Designing a minibinder against a Leptonema illini plasmid stabilization protein

Let's begin with a histidine, a ring that offers both packing surface and hydrogen bonds. It sits on a strand of our target, the plasmid stabilization system protein from Leptonema illini, near loops bearing hydrophobic and charged side chains.

Here is the target: MKRYKFGEHARQELILTTKGYRAISASLSRRFVKEFQATLSTIRQFPEIGVQSYGGAQKFHLDVFKYTIVYIVLDDIVHIVAVAPQRKKPGYWKDRLRNIHQ

And here is our 92-residue starting binder: DREKLIKEFEKEKELMLKALDKIGKGEERVEAAKKILRHVYRQIKIAVENKEDIELIISALRAGKKLFKKVGLSDEEIDKVFSKSPFHPEIQ

Backbone model:
């Protein structure tokens, strides 16, 4: 499985989303984290599985929760660009790609 | 409508899984391909539910086809499986 790194904005999105679900119930939050981890594992096993998007980034949807993992593979590392609500404006994360190349 | 379209994609997935079993049920490469296929069709279902563009569906199928090659399926084997999809000409 490939190594992975969170971009700072993606890490914050994951934290805020997890906290939001915890405010509803601890059980819902645990299910979200479990599905997120399983989805990330799939990406790490099959990095090419994601749908091609802007700037070489790829997208892969969570199954139950309405979120998408946005990532880019550089130097055999999976860089998580966004933990994106599916209702949010497509491509709102595009500017984050500049920070990964630095 | 969307429910009918989702049912048609599930039927395609089942036909493709069956074709994979004929290639070599239990073989590591075939079991990996089946896992990839289930992920692809899950993404397609979500794309349909979200009313996403057909290009996203085609892109998901292309990604699956590429990964089939990486896990060890031959071009002939891949063609036998993906011929079950009406999008086969477009994902060449």
């Amino acid at each position: 499985m490939k190594r992975y790194k969170f971009g700072e904005h993606a890490r914050q999105e994951l934290i805020l989303t997890t906290k939001g679900y915890r405010a509803i119930s601890a059980s819902l939050s645990r299910r979200f984290v479990k599905e997120f981890q399983a989805t990330l594992s799939t990406i790490r096993q099959f990095p090419e599985i994601g749908v091609q998007s802007y700037g070489g980034a790829q997208k892969f949807h969570l199954d139950v929760f309405k979120y998408t993992i946005v990532y880019i593979v550089l130097d055999d590392i999976v860089h998580i660009v966004a933990v994106a609500p599916q209702r949010k404006k497509p491509g709102y994360w595009k500017d984050r790609l500049r920070n990964i190349h630095q | 409508d969307r429910e009918k379209l989702i049912k048609e994609f599930e039927k395609e997935k089942e036909l493709m899984l069956k074709a994979l079993d004929k290639i070599g049920k239990g073989e590591e490469r075939v079991e990996a391909a089946k896992k990839i296929l289930r992920h692809v069709y899950r993404q397609i279902k979500i794309a349909v539910e979200n009313k996403e563009d057909i290009e996203l569906i085609i892109s998901a199928l292309r990604a699956g086809k590429k990964l089939f090659k990486k896990v060890g399926l031959s071009d002939e084997e891949i063609d036998k499986v993906f011929s079950k999809s009406p999008f086969h000409p477009e994902i060449q």

That histidine is target H61. The binder's second helix runs past it, while the third covers the target loop around F46 and I49. Every complex here is modeled, and every binding outcome is predicted rather than measured. Each variant makes its swaps in the best design so far, which I'll call the template.

Variant 1. We start with A32F, in helix 2 without a steady partner, and L67D, in helix 3 against target F46, E48 and I49. When you put these into the binder, predicted affinity falls sharply. No reliable complex emerges, plausibly because aspartate brings charge onto a largely hydrophobic patch.

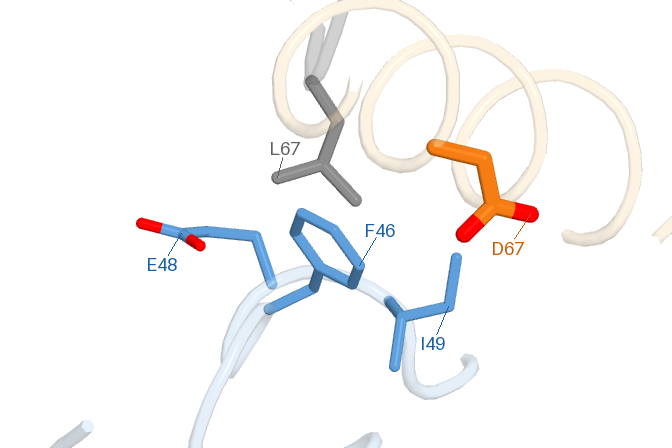
L67D overlaid on the template's pose, with the old side chain gray, the new one orange, and target F46, E48 and I49 blue. Dashes in these pictures mark polar contacts in a single prediction; the text counts only contacts that most of the models share.

Variant 2. In helix 2, K35P replaces a lysine resting on target F46, and N50S an asparagine hydrogen-bonded to target Q86. For this pair, predicted binding is far lower. The binder finds no convincing position. Proline may disrupt the helix, and serine may fall short of Q86.

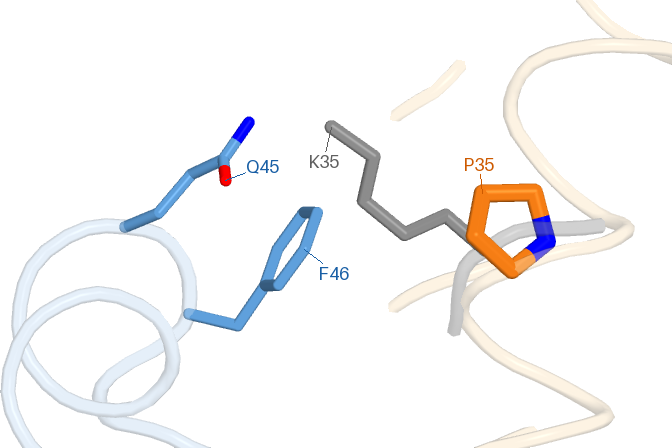
K35P beside target Q45 and F46.

Variant 3. E52L changes a loop glutamate that hydrogen-bonds to target H61, while L67F enlarges the leucine on target F46, E48 and I49. Against the template, these swaps greatly lower computed affinity. The docking becomes uncertain, perhaps because leucine cannot make that bond, or because phenylalanine crowds the patch.

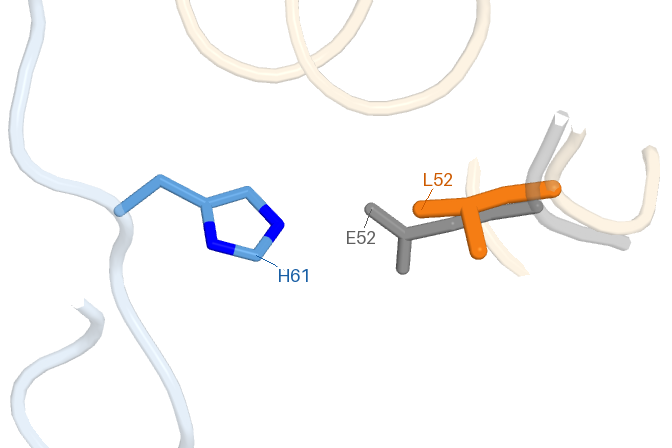
E52L overlaid on the template's pose near target H61.

Variant 4. In helix 3, L56I alters a leucine grazing target V51, and A63N an alanine lying against target I49. For this variant, binding is expected to improve. Isoleucine settles onto V51, while asparagine keeps the I49 contact and hydrogen-bonds to the backbone of target I49 and G50. Either could help, and both enter the template.

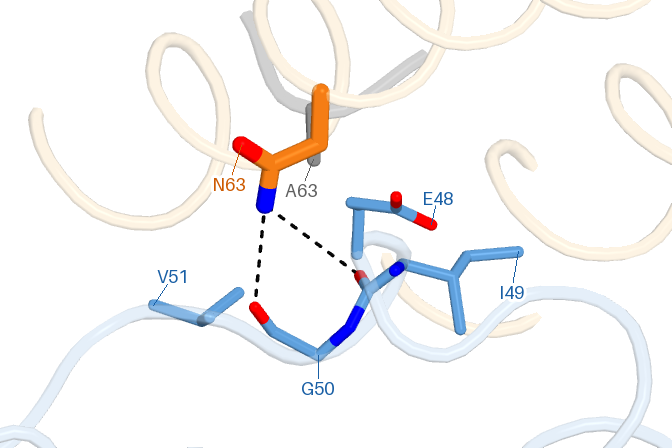
A63N beside target E48, I49, G50 and V51.

Variant 5. Now take A32L, which has no steady partner, E52R, at the bond to target H61, and I56E, on target V51. With these in the binder, predicted affinity falls. Leucine brushes target Q45, and glutamate forms a salt bridge with target K59, but arginine puts positive charge beside that same lysine. Repulsion and the lost H61 and V51 contacts may outweigh the bridge.

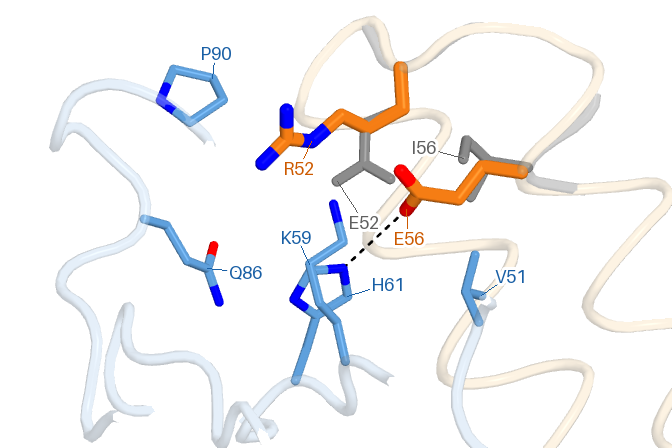
I56E and E52R near target V51, K59 and H61.

Variant 6. Both swaps here preserve charge: R42K, at helix 2's salt bridge to target D63, and E52D, at the bond to target H61. Modeled binding is much lower. No dependable arrangement appears, so perhaps the shorter side chains miss their partners in this template.

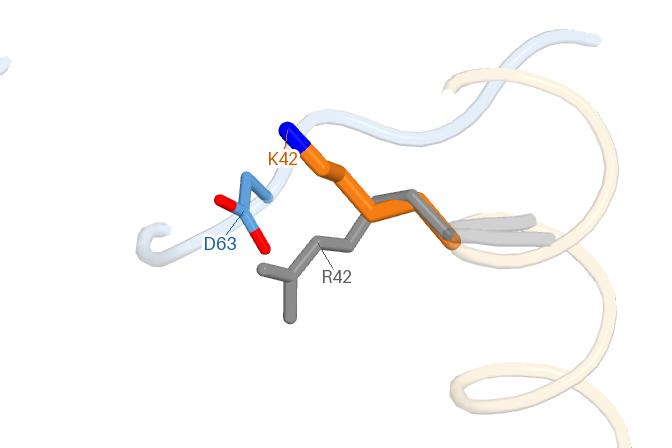
R42K beside target D63.

Variant 7. Q43F replaces a helix 2 glutamine that lies against target F60 and H61 and bonds to H61's backbone. I46Y replaces an isoleucine also touching H61. Relative to the template, they lower predicted affinity steeply. The complex is unresolved. Phenylalanine cannot supply that hydrogen bond, and two rings may overfill the space.

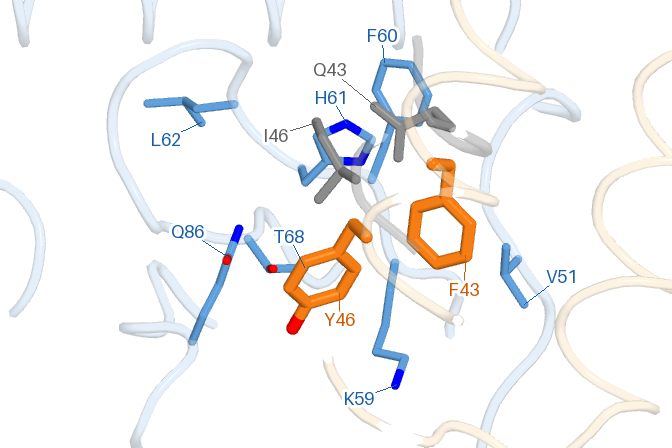
Q43F and I46Y around target F60, H61 and L62.

Variant 8. E49Q alters a helix 2 residue skimming target K66, E52R changes the partner of target H61, and I54V trims a helix 3 residue with no lasting contact. Binding is expected to deteriorate badly. There is no trustworthy complex to inspect, but losing negative charge near target K59 and K66 could contribute.

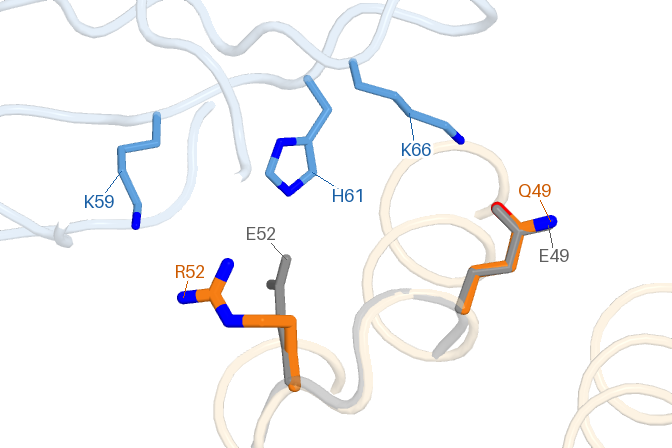
E52R and E49Q overlaid on the template's pose near target K59, H61 and K66.

Variant 9. Around target F46, K35Y replaces the lysine against the ring, and V71L a helix 3 valine just reaching it. When you make these swaps, computed affinity falls. Tyrosine touches F46 and hydrogen-bonds to target T42, while leucine stays peripheral. Binder H39 gains target F60, but binder N63 loses its packing against target I49, suggesting a shift that costs more than it gains.

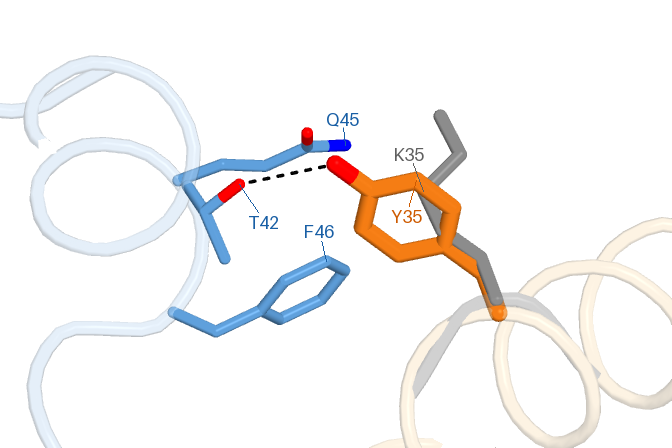
K35Y beside target T42, Q45 and F46.

Variant 10. I56E returns at the contact with target V51, joined by A47I in helix 2 and H88Y in a loop, both without steady partners. Predicted binding is higher. Glutamate now bridges to target K59 while keeping V51, which may distinguish this from variant 5. Isoleucine brushes target V51 and H61, tyrosine stays unengaged, and binder S59 gains a bond to target Q52's backbone. We carry all three forward.

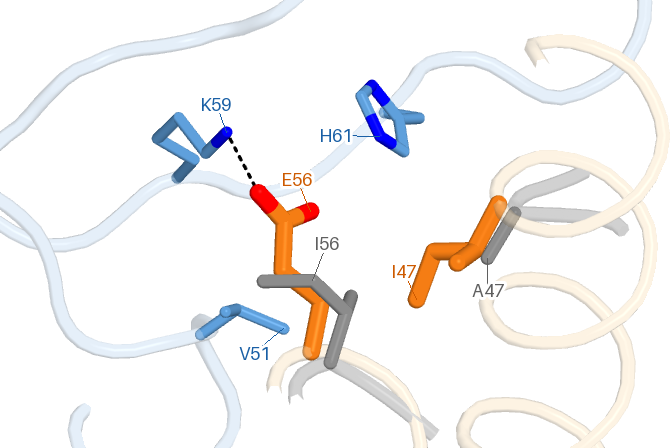
I56E and A47I near target V51, K59 and H61.

Variant 11. Q43M replaces the glutamine bonded to target H61's backbone, and I47V shortens the isoleucine grazing target V51 and H61. Compared with the template, they greatly lower modeled affinity. The binder has no clear placement. Methionine is roughly glutamine's size but lacks its amide, which points toward the missing hydrogen bond, though valine may share the blame.

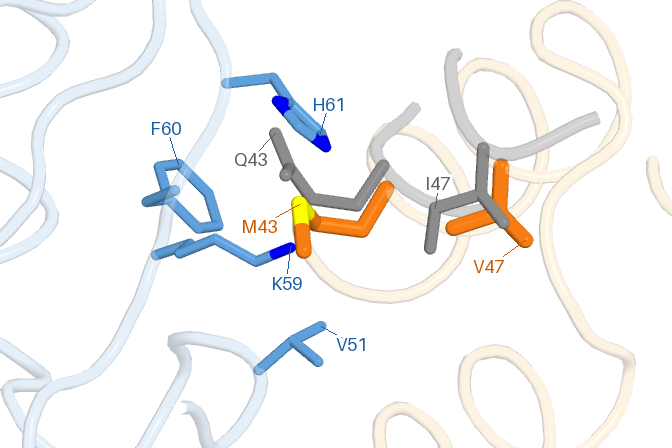
Q43M and I47V near target V51, F60 and H61.

Variant 12. In helix 3, A60I enlarges an alanine that scarcely reaches target V51, and K65R changes a lysine without a steady contact. Binding is predicted to improve. Isoleucine now rests against V51, plausibly filling a hydrophobic gap, while arginine finds no partner. Binder H39 also trades target I49 for F46. Both swaps join the template.

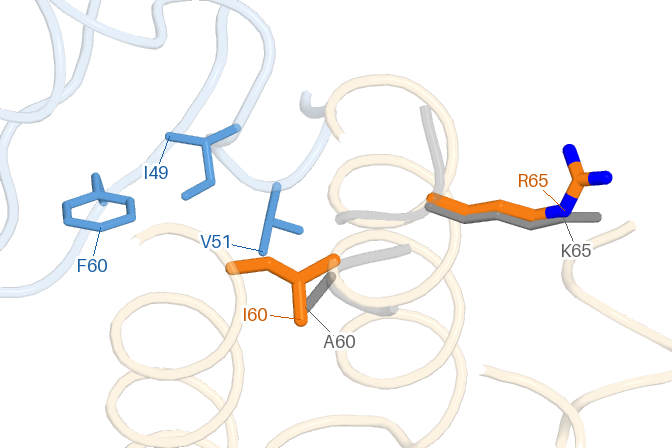
A60I and K65R with target I49, V51 and F60.

Variant 13. H39S removes a helix 2 ring from target T42 and F46, and L67E replaces the leucine over target F46, E48 and I49. Put these in, and predicted affinity plunges. No stable placement is evident. Serine probably leaves a gap, and glutamate may be repelled by E48.

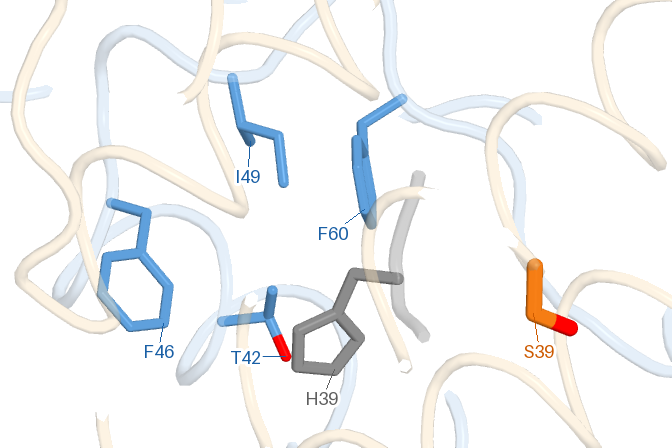
H39S overlaid on the template's pose near target T42, F46 and I49.

Variant 14. Here we change two backbone partners: Q43I at target H61, and N63H at target E48, I49 and G50. For this pair, computed binding is far lower. The complex is poorly defined. Isoleucine's side chain cannot hydrogen-bond, and histidine may not fit where asparagine did.

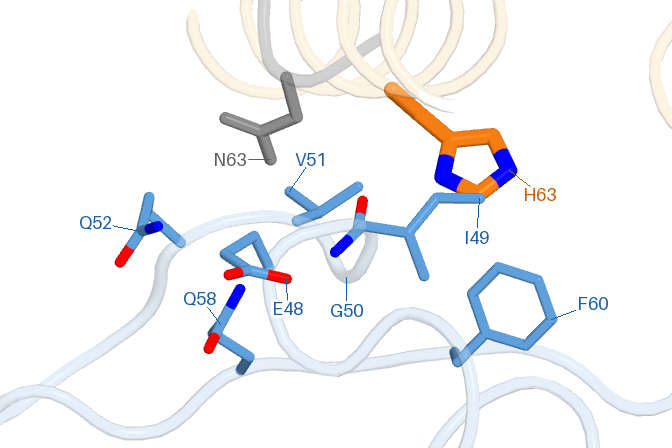
N63H overlaid on the template's pose near target E48, I49 and G50.

Variant 15. At those same backbone contacts, consider Q43N and N63E. With the template as baseline, they lower predicted affinity drastically. Again we get no reliable complex. The shorter amide may miss target H61, and glutamate cannot donate hydrogen bonds to the target loop's carbonyls.

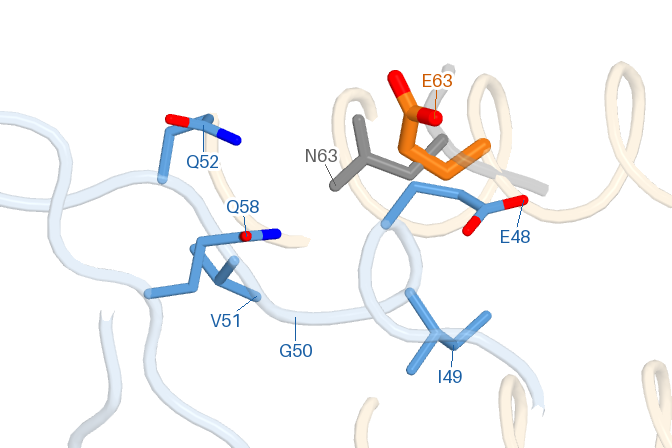
N63E beside target E48, I49 and G50.

Variant 16. R42K revisits the salt bridge with target D63, and E52R the bond to target H61. Binding is expected to improve. Lysine touches D63 without the bridge, while arginine both bonds to H61 and lies against it, and binder N50 engages target Q86 more closely. These gains, unseen with E52R earlier, may outweigh binder R52 sitting near target K59 and binder E49 near target D63, both like-charge pairs. This becomes the template.

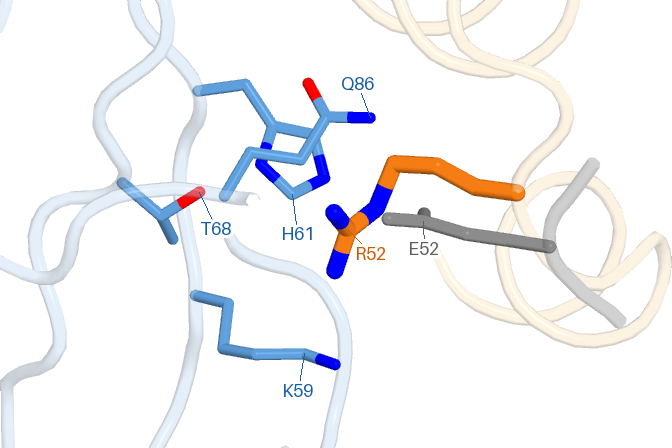
E52R among target K59, H61, T68 and Q86.

Variant 17. R52I takes that arginine off target H61, and E56D shortens the glutamate contacting target V51, K59 and H61. When you introduce both, modeled affinity falls steeply. Aspartate keeps V51 and K59, but neither new residue holds H61, and binder N50 loses its added contacts with target Q86. This end of the interface seems to loosen.

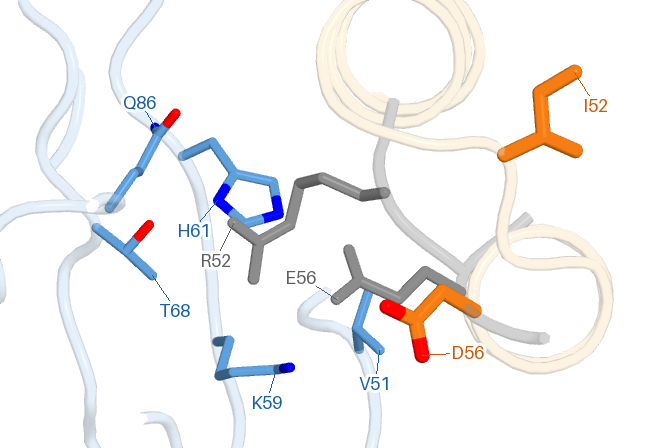
E56D and R52I near target V51, K59, H61 and Q86.

Variant 18. H39L replaces the histidine on target T42 and F46, and S59N a helix 3 serine touching target V51 and bonded to Q52's backbone. Predicted binding is lower. Yet leucine adds target I49, and asparagine adds a bond to Q52, so the local contacts don't explain it. The cost may lie at binder N50, which again loses contacts with target Q86.

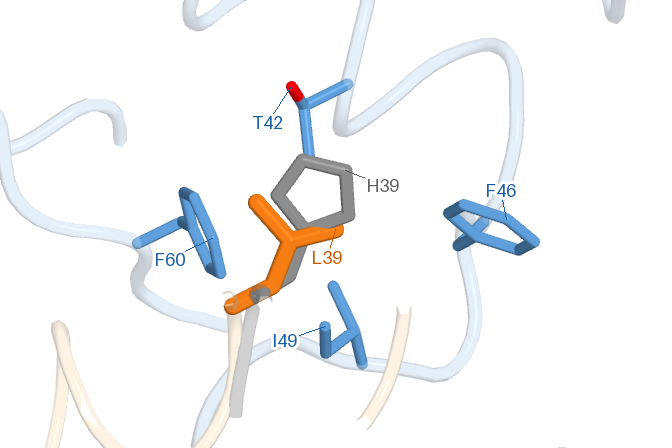
H39L among target T42, F46, I49 and F60.

Variant 19. R52Q changes the arginine on target H61, S59A the serine bonded to target Q52, and N63H the asparagine bonded to target E48 and G50. Against the template, they lower computed affinity severely. No credible docking remains, possibly because several hydrogen bonds are disturbed at once.

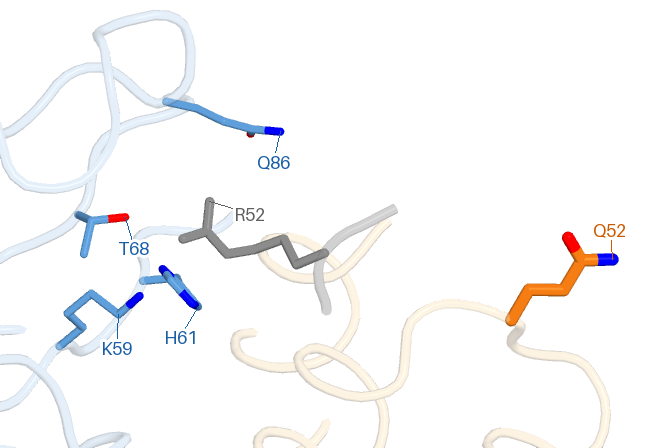
R52Q overlaid on the template's pose near target K59, H61 and Q86.

Our best design is therefore variant 16, predicted to bind far better than the start. It carries R42K, A47I, E52R, L56E, A60I, A63N, K65R and H88Y.

Here is its sequence: DREKLIKEFEKEKELMLKALDKIGKGEERVEAAKKILRHVYKQIKIIVENKRDIEEIISILRNGRKLFKKVGLSDEEIDKVFSKSPFYPEIQ

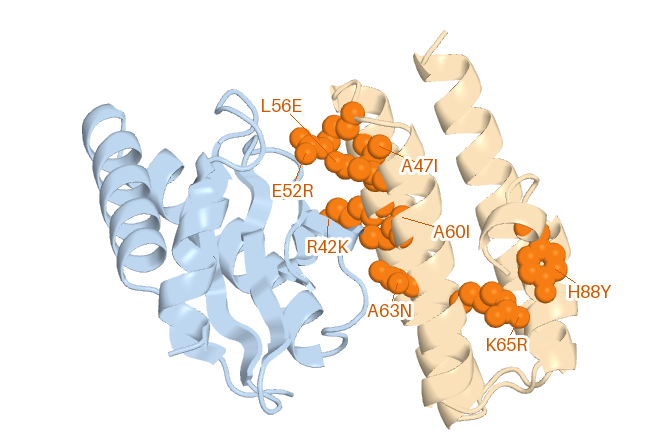
The final complex, with the target pale blue, the binder pale orange, and side chains that differ from the start as orange spheres.

So what does this target want? The predictions favor amides that reach its backbone: binder Q43 at target H61, and binder N63 at the target loop from E48 to G50. Around them, they favor hydrophobic cover, with binder I36 and L67 on target F46, binder V40 and L67 on target I49, and binder I60 on target V51 and F60. Binder K35 and H39 complete the cover over F46.

Toward target H61, the preferred binder has I46 for packing and long polar side chains at 52 and 56, with E56 also pairing with target K59 and N50 holding target Q86. Arginine at 52 is favored in only one of the combinations tried, so its surroundings appear to matter.

The predictions discourage acids at binder position 67, proline within helix 2, and replacing either backbone-binding amide. Since the swaps always come in groups, these are inferences, but together they suggest preserving the backbone bonds and hydrophobic cover before reaching for extra contacts.